Interviewer: The target is an EF-hand domain-containing protein from Rotaria, possibly just one domain of it, and the binder is an 86-residue minibinder.

Target sequence: MISLICRYDISDDGFIDEEELTKLIVALYDLVGKTNRKGDHDPKRRAAQIMAKLDANGDKKLTKAEFVSGCKADPFLRRLLDPNS

Starting design: QSLESAIRRIAARLLKLFFQSDDADGFKVLIDMAKYISGVKKNPNDPEKQEELEKEMEKKLKGRPPKYKEEFKSQKKELRKILKNQ

Computed backbone of the complex, before any changes:
Amino acid sequence: MISLICRYDISDDGFIDEEELTKLIVALYDLVGKTNRKGDHDPKRRAAQIMAKLDANGDKKLTKAEFVSGCKADPFLRRLLDPNS
Amino acid sequence: QSLESAIRRIAARLLKLFFQSDDADGFKVLIDMAKYISGVKKNPNDPEKQEELEKEMEKKLKGRPPKYKEEFKSQKKELRKILKNQ
Repeated sequence: MISLICRYDISDDGFIDEEELTKLIVALYDLVGKTNRKGDHDPKRRAAQIMAKLDANGDKKLTKAEFVSGCKADPFLRRLLDPNS
Repeated sequence: QSLESAIRRIAARLLKLFFQSDDADGFKVLIDMAKYISGVKKNPNDPEKQEELEKEMEKKLKGRPPKYKEEFKSQKKELRKILKNQ
């Protein structure tokens, strides 16, 4: 029982929870100077929406692959990545 | 604003680097670097604060994969060059 849990911890390093995702979105908004943070742009609300879409197993953690997929699907994060904006 | 456009270019490069990385540190380094760049943006005329932010980032990169130190060196050079032009 304990060894199975330890194996998953080793293989799942770098998980992202909702609090860390919120911090990332705030940091990215600050970085690019995004001023409209209300409604669907609220970092906490945005993080919750990304988590709800991508947390397929319900453990409230995203792998890096899930995070990358969510960023590619999120139009606001895609605009932040556009060098021609 | 030359500083703002350079920060957007650095941010795009930083995200591409971490989307291509498979290591466990990438997400936390992404947050730490975004905070560093944002701190420099907020303090463009304060070289002592900029140095403090650089030293803090160097501490956070100790023991992490070398590619993040290389990216940070690039960020430092670009930001210092732009800030000297102000």

How does the binder sit?

Designer: Its first two helices lie against a largely hydrophobic surface. On helix 1, Ile7 and Ala11 meet target Leu31, Leu15 meets target Leu81, and Phe19 covers target Val68 and Cys71. Binder Phe18 and Ser21 form backbone hydrogen bonds with target Lys64.

On helix 2, Phe27 nestles among target Ile16, Glu20, Leu24 and Phe67. Binder Leu30 and Ile31 lean on target Leu24, and Ile37 on target Leu31. Binder Lys28 pairs with target Glu20, while Lys41 hydrogen-bonds to the backbone of target Asp30 and Leu31.

All structures and binding effects here are computed, and only experiments could confirm them. Each round is compared with the parent, the best design so far.

Interviewer: Does I7F+D23S+K42R impair binding?

Designer: No, predicted binding improves, and this becomes the parent. Phe7 keeps isoleucine's contact with target Leu31 and offers a broader hydrophobic face, which may help. Ser23 and Arg42, like their predecessors, only graze target Lys64 and Asp30 respectively. Phe18 loses its hydrogen bond, but Arg8, Ala11 and Leu15 gain target Val32, Leu80 and Leu28 respectively. No single edit can take the credit.

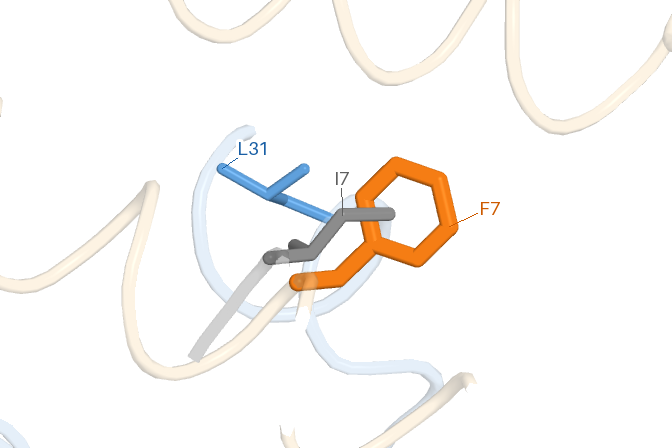
I7F beside target Leu31, with the old side chain gray, the new one orange and target residues blue. In every panel, a dashed line is a polar contact in that particular model; some don't hold up in repeat predictions, and the text doesn't count them.

Interviewer: Does L15M+F27M+I37M gain affinity?

Designer: No, computed affinity falls, so the parent stays. Met15 picks up target Leu24 but loses Phe67 and Leu80. Met27 gives up target Glu20, Leu21 and Leu24 while gaining Lys64, and Met37 still meets target Leu31. Methionine is hydrophobic but flexible, and may fill these sites less snugly than branched or aromatic side chains.

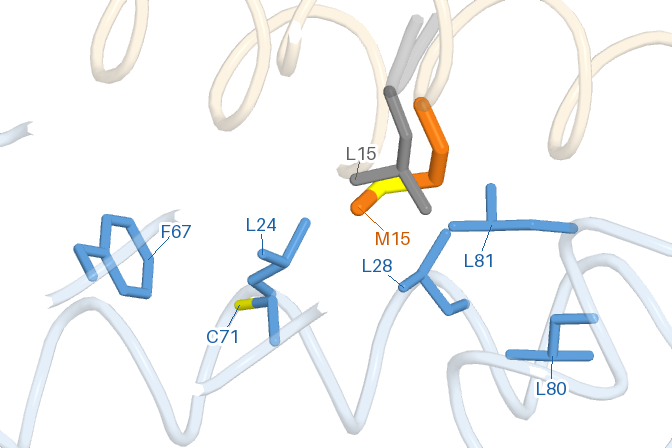
L15M among target Leu24, Leu28, Phe67, Leu80 and Leu81.

Interviewer: Does K16Y+F18W+I31V weaken binding?

Designer: Yes, severely in the prediction, with no reliable placement of the binder. In the parent, Lys16 rests against target Leu81, Phe18 against target Ile16, Lys64 and Phe67, and Ile31 against target Glu20, Lys23 and Leu24. The larger rings might crowd their sites, while valine could leave a gap.

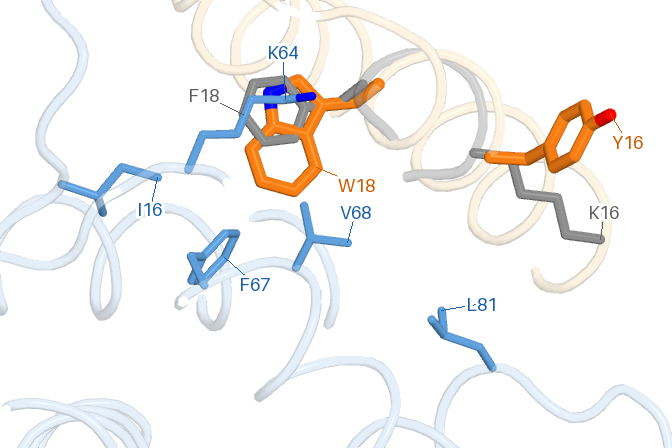
F18W+K16Y near target Ile16, Lys64, Phe67 and Leu81.

Interviewer: Should A12S+A34E+R42K go into affinity maturation?

Designer: No, it is expected to undermine binding badly, and the docking becomes uncertain. All three binder positions make only light contact in the parent: Ala12 with target Leu80 and Leu81, Ala34 with target Ala27, and Arg42 with target Asp30. Glutamate may put a charge where there is little room, but such faint contacts don't settle the cause.

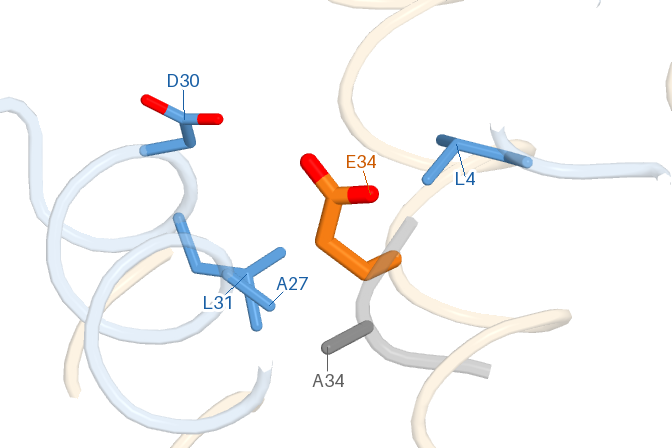
A34E near target Ala27, Asp30 and Leu31.

Interviewer: Is binding impaired by R8Y+A34S+R42Y?

Designer: No, predicted binding is about the same, and the parent is kept. The binder sits differently, though. Arg8 lies against target Val32 and Leu80, whereas Tyr8 meets target Lys23 and Leu24. Ser34 and Tyr42 have no lasting contact. The tie therefore says little about whether these edits suit the parent's arrangement.

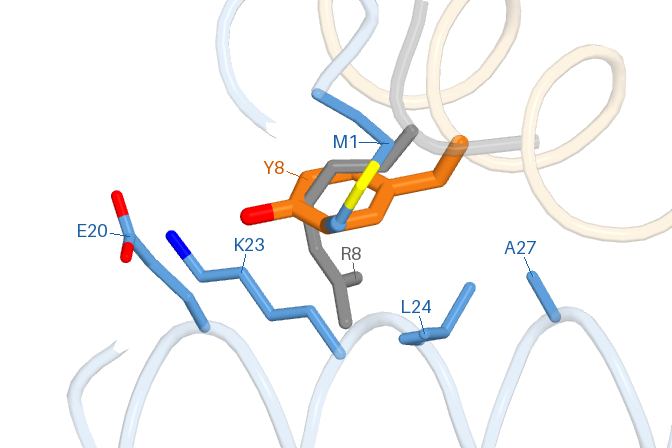
R8Y near target Glu20, Lys23 and Leu24, with the old binder overlaid on the new pose.

Interviewer: Does K16N+F18I+E70K raise affinity?

Designer: No, modelled affinity drops sharply and the binder shifts. Asn16 loses lysine's contact with target Leu81, and Ile18 merely brushes target Lys64 and Phe67, where the ring fits closely. Ala11 and Leu15 also lose target Leu80. Binder position 70, on helix 4, stays clear of the target, so the shorter side chains on helix 1 are the likelier cause.

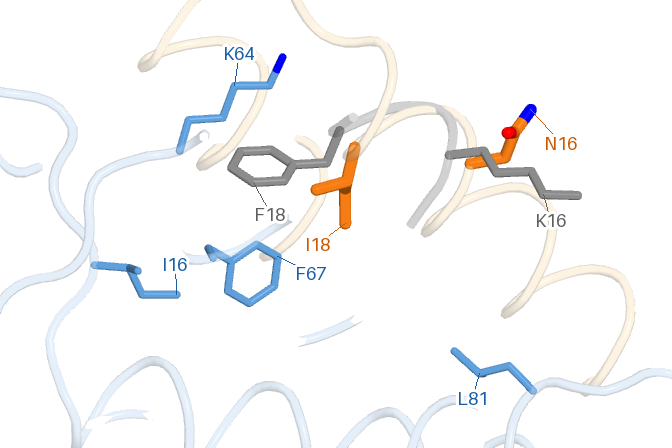
F18I+K16N beside target Ile16, Lys64, Phe67 and Leu81.

Interviewer: Does S21A+D25E+E48K weaken binding?

Designer: No, it greatly strengthens predicted binding, and this is the new parent. In the loop, Ala21 gives up serine's backbone hydrogen bond to target Lys64 and just skims that residue and target Phe15. Binder positions 25 and 48, on helices 2 and 3, have no stable contact before or after.

Helix 1 resettles, however. Ala12 gains target Leu80, Leu15 trades target Leu80 for Leu77, and Phe18 trades target Ile16 and Lys64 for Leu24. The benefit may be indirect, through the binder's shape or charge, since the edited residues' contacts don't explain it.

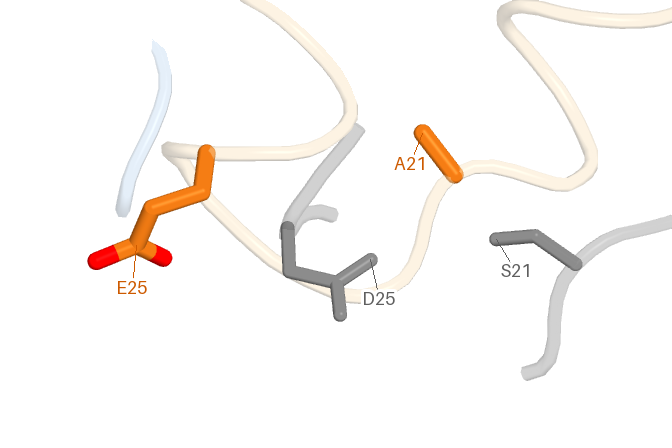
S21A+D25E, with the old binder overlaid on the new pose and no target residue near enough to draw.

Interviewer: Is D22E+A34I+K35L worth carrying forward?

Designer: No, it is predicted to cost a great deal of binding. Ile34 reaches target Leu24 and Leu28, where alanine only grazes target Ala27. Glu22 and Leu35 add faint contacts. But the binder shifts, and Arg8, Ala11 and Ala12 all lose target Leu80. Added bulk on helix 2 may lever helix 1 out of place.

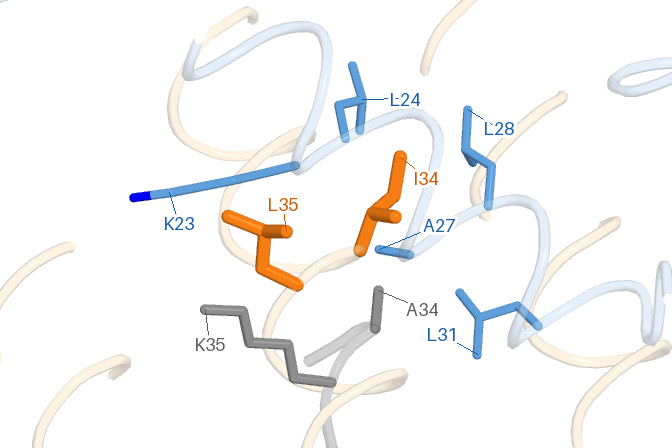
A34I+K35L facing target Lys23, Leu24, Ala27 and Leu28.

Interviewer: Does L15F+F18N+K41I impair binding?

Designer: Yes, predicted binding is heavily impaired, with no dependable pose. The parent's Leu15 fits among target Leu28, Leu77 and Leu81, where a ring may be too large. Asn18 puts a small polar group where phenylalanine meets target Leu24 and Phe67. Ile41 lacks the amine that bonds to the backbone of target Asp30 and Leu31.

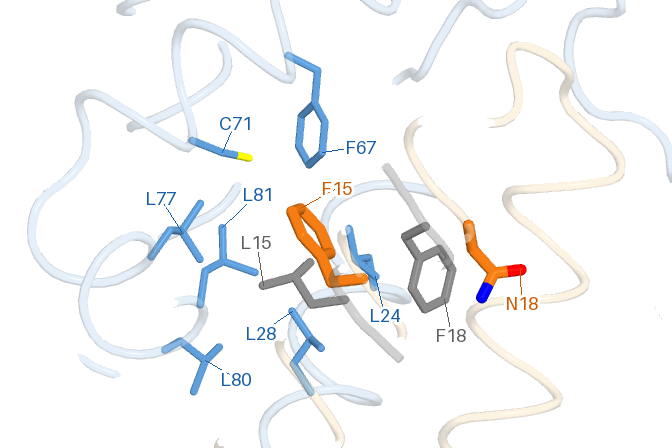
L15F+F18N among target Leu24, Leu28, Phe67, Leu77 and Leu81.

Interviewer: Is there an affinity gain from I37R+K41Q+R42E?

Designer: No, computed affinity falls steeply and the placement is unresolved. Arg37 brings charge to isoleucine's hydrophobic contact with target Leu31, and Gln41 is shorter than lysine and neutral. In this parent, Arg42 forms a salt bridge with target Asp30, which glutamate would probably turn into repulsion.

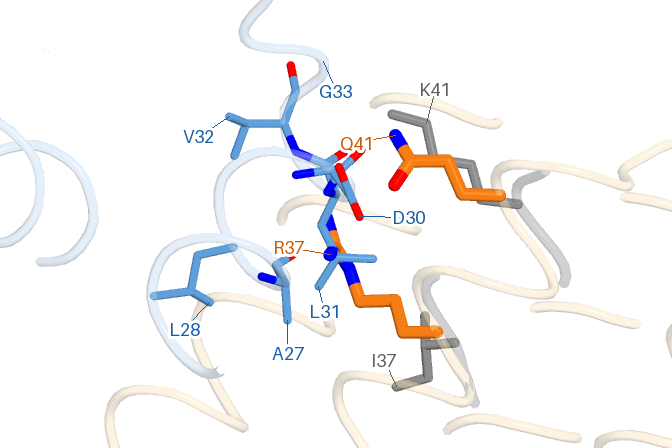
K41Q+I37R near target Asp30, Leu31 and Val32, with the variant overlaid on the parent's pose.

Interviewer: Does S23F+F27E+I37D weaken binding?

Designer: Yes, drastically in the model, which finds no convincing pose. The parent's Phe27 sits among target Ile16, Glu20, Leu24 and Phe67, so glutamate would face both hydrophobic groups and a like charge. Asp37 seems similarly ill suited to target Leu31. Phe23 adds bulk where serine just brushes target Phe15.

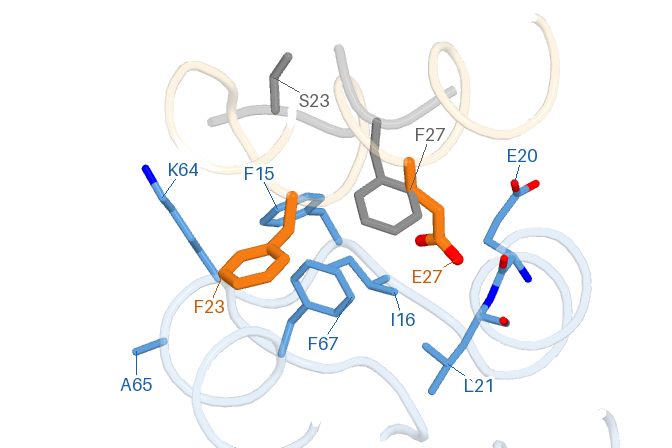
F27E+S23F near target Phe15, Ile16, Glu20 and Phe67, with the variant overlaid on the parent's pose.

Interviewer: Should L14V+F19L+A34F go into maturation?

Designer: No, expected binding is far poorer, and the binder has no clear position. The parent's Phe19 spans target Phe67, Val68, Cys71 and Leu81, a patch leucine may underfill. Phe34 could crowd target Ala27, and Val14 shortens a side chain that only skims target Leu31.

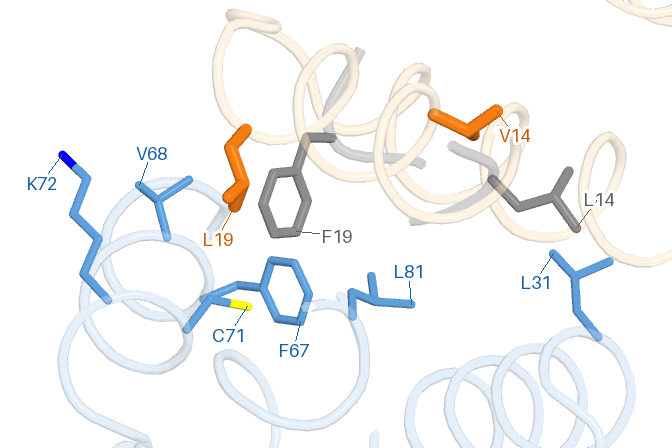
F19L+L14V near target Leu31, Phe67, Val68, Cys71 and Leu81.

Interviewer: Does A11M+L14H+K41M impair binding?

Designer: Yes, the predicted loss is large, and no trustworthy complex emerges. The parent's Ala11 tucks against target Leu31 and Leu80, perhaps leaving no space for methionine. His14 adds polarity near target Leu31. Met41 has much of lysine's reach but cannot donate its hydrogen bonds to the target backbone.

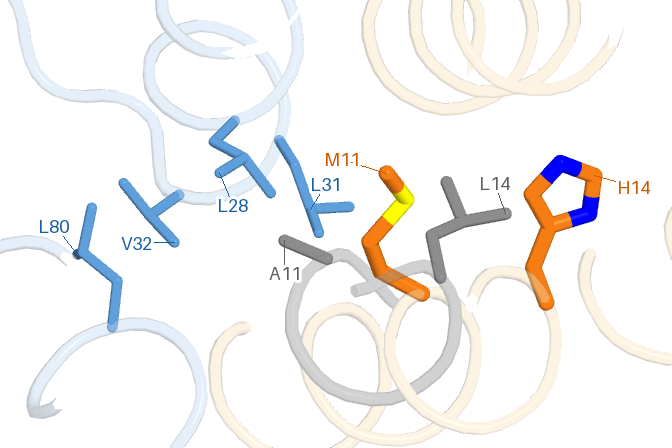
A11M+L14H beside target Leu28, Leu31, Val32 and Leu80.

Interviewer: Does S23K+A24F+R42M improve affinity?

Designer: No, modelled affinity is much lower and the docking is doubtful. The parent's Ala24 rests against target Phe15, with Ser23 close by, so larger residues might obstruct that approach. Met42 also removes the charge that pairs with target Asp30.

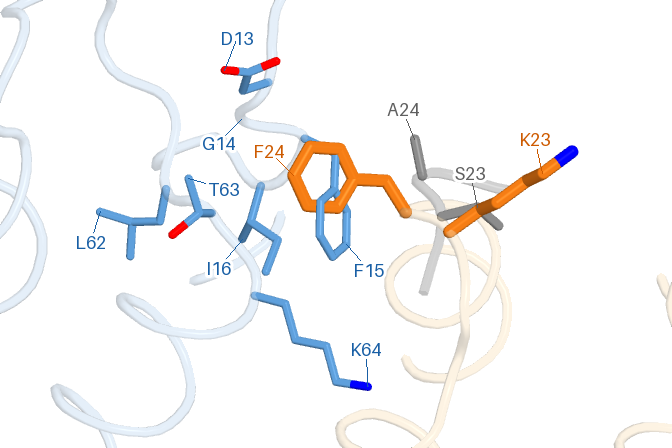
A24F+S23K near target Phe15, Ile16 and Lys64, with the variant overlaid on the parent's pose.

Interviewer: Does I10L+A11P+S23A weaken binding?

Designer: Yes, greatly by prediction, leaving no settled pose. The parent's Ile10 and Ser23 only graze target Leu31 and Phe15 respectively, and their replacements are mild. Proline is the likeliest cause: lacking a backbone amide hydrogen, it could disrupt helix 1 just where Ala11 meets target Leu31 and Leu80.

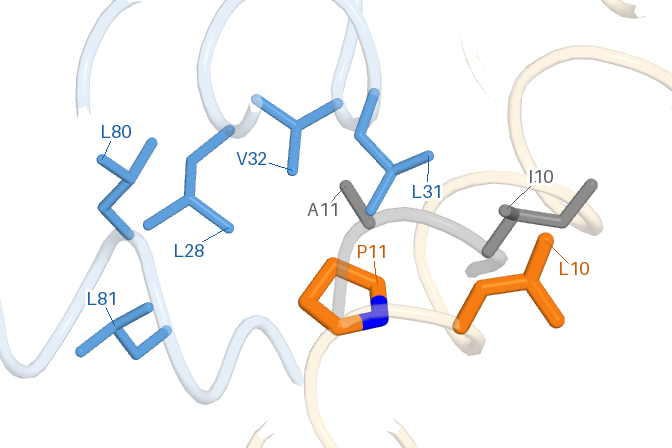
A11P+I10L near target Leu28, Leu31 and Leu80.

Interviewer: Should F19Y+F27V+K41R be carried forward?

Designer: No, it seems to undermine computed binding severely, and the pose is uncertain. Tyr19 adds a hydroxyl to the ring covering target Val68 and Cys71. Val27 probably cannot span target Ile16, Leu24 and Phe67 as phenylalanine does. Arg41 keeps lysine's charge but changes its hydrogen-bonding geometry.

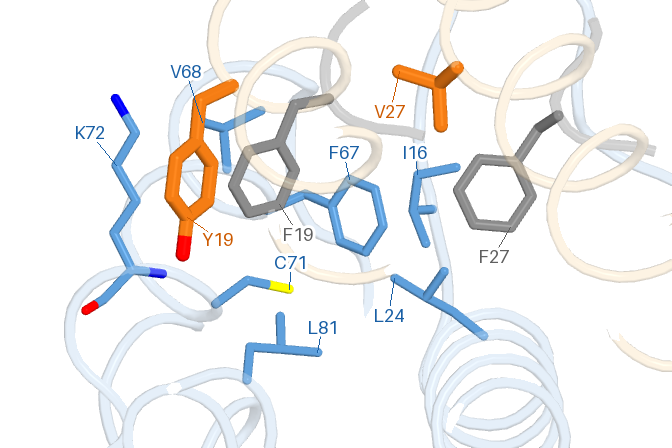
F19Y+F27V among target Ile16, Leu24, Phe67, Val68 and Cys71.

Interviewer: Is binding impaired by R8Q+A11G+A24N?

Designer: Yes, predicted binding is far weaker, without a credible placement. Gln8 shortens the side chain lying along target Val32 and Leu80. Gly11 removes the methyl against target Leu31 and Leu80 and may loosen the helix. Asn24 brings a polar group to alanine's spot against target Phe15.

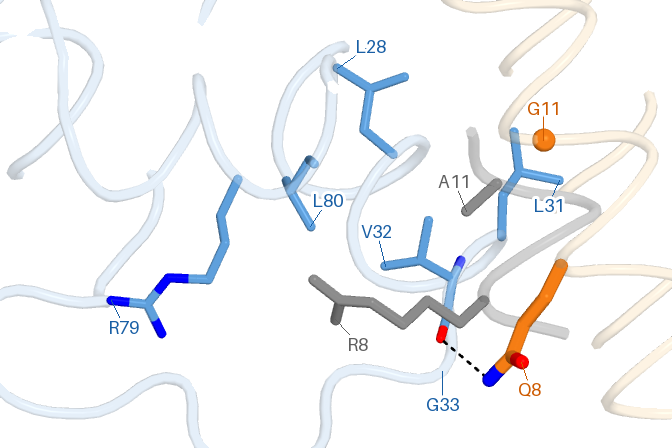
R8Q+A11G near target Leu31, Val32 and Leu80.

Interviewer: Does F18Y+Q20N+K41R gain affinity?

Designer: No, computed affinity drops a long way. Tyr18 keeps target Phe67 but exchanges target Leu24 for Lys64, with a backbone hydrogen bond. Asn20 loses a faint touch on target Lys64, and Arg41 bonds to the backbone of target Val32 instead of Asp30 and Leu31. Other hydrogen bonds appear, yet Ala11 and Ala12 lose target Leu80, and Leu15 loses target Leu28. The new bonds apparently don't repay the lost hydrophobic fit.

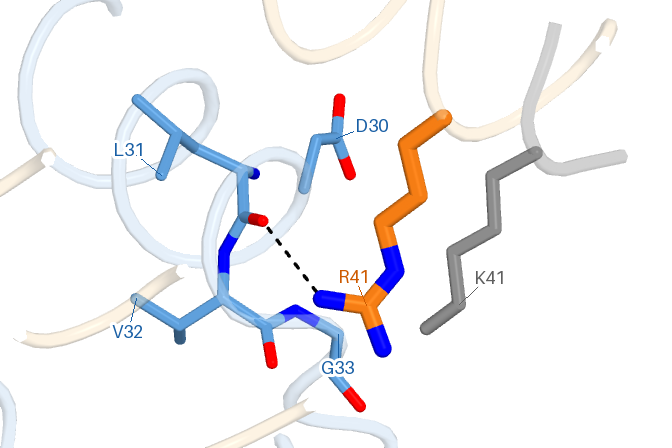
K41R beside target Asp30, Leu31, Val32 and Gly33.

Interviewer: Does R8Q+A11L+A24K weaken binding?

Designer: Yes, the predicted loss is severe, and the binder cannot be placed reliably. Gln8 again replaces the arginine along target Val32 and Leu80. Leu11 may overfill alanine's niche by target Leu31 and Leu80, and Lys24 sets a long, charged side chain against target Phe15.

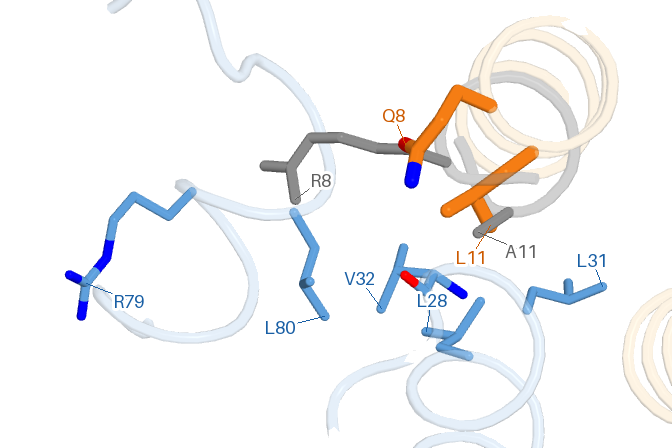
A11L+R8Q near target Leu28, Leu31, Val32 and Leu80.

Interviewer: Which design comes out best overall?

Designer: The one carrying I7F+D23S+K42R and S21A+D25E+E48K. It is predicted to bind far better than the start, with a confidently modelled interface.

Final design: QSLESAFRRIAARLLKLFFQADSAEGFKVLIDMAKYISGVKRNPNDPKKQEELEKEMEKKLKGRPPKYKEEFKSQKKELRKILKNQ

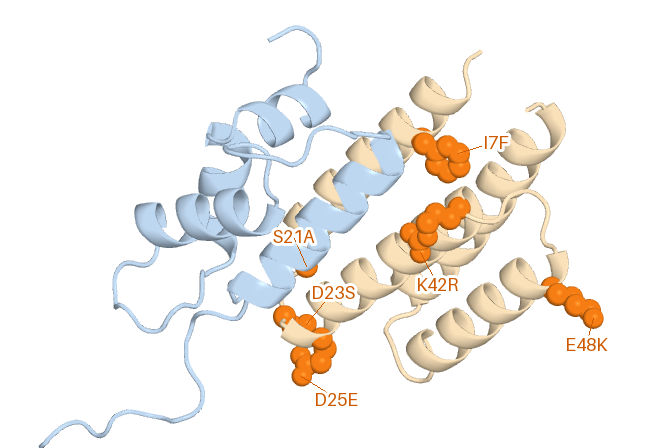
The whole final complex, with the target pale blue, the binder pale orange and side chains that differ from the start as orange spheres.

Interviewer: What does this target want from a binder?

Designer: The predictions favor a closely fitted hydrophobic face on two helices, though grouped edits make each position's preference an inference. Binder positions 18, 19 and 27 favor phenylalanine around target Phe67, and position 15 favors leucine among target Leu28, Leu77 and Leu81. Phe7 and Ile37 suit target Leu31, while Ile31 suits target Leu24.

Alanine is favored at the close approaches: binder positions 11 and 12 by target Leu80, 24 by target Phe15, and 34 by target Ala27. Long, basic side chains suit the rim, with Arg8 along target Val32 and Leu80, Lys16 against target Leu81, Lys41 bonding to the target backbone, and Arg42 pairing with target Asp30.

The predictions argue against bulk at those alanines, charge in the hydrophobic patches, proline or glycine at binder position 11, and replacing the central phenylalanines, even with other aromatics. They also disfavor new contacts that come at the expense of helix 1's fit against target Leu80.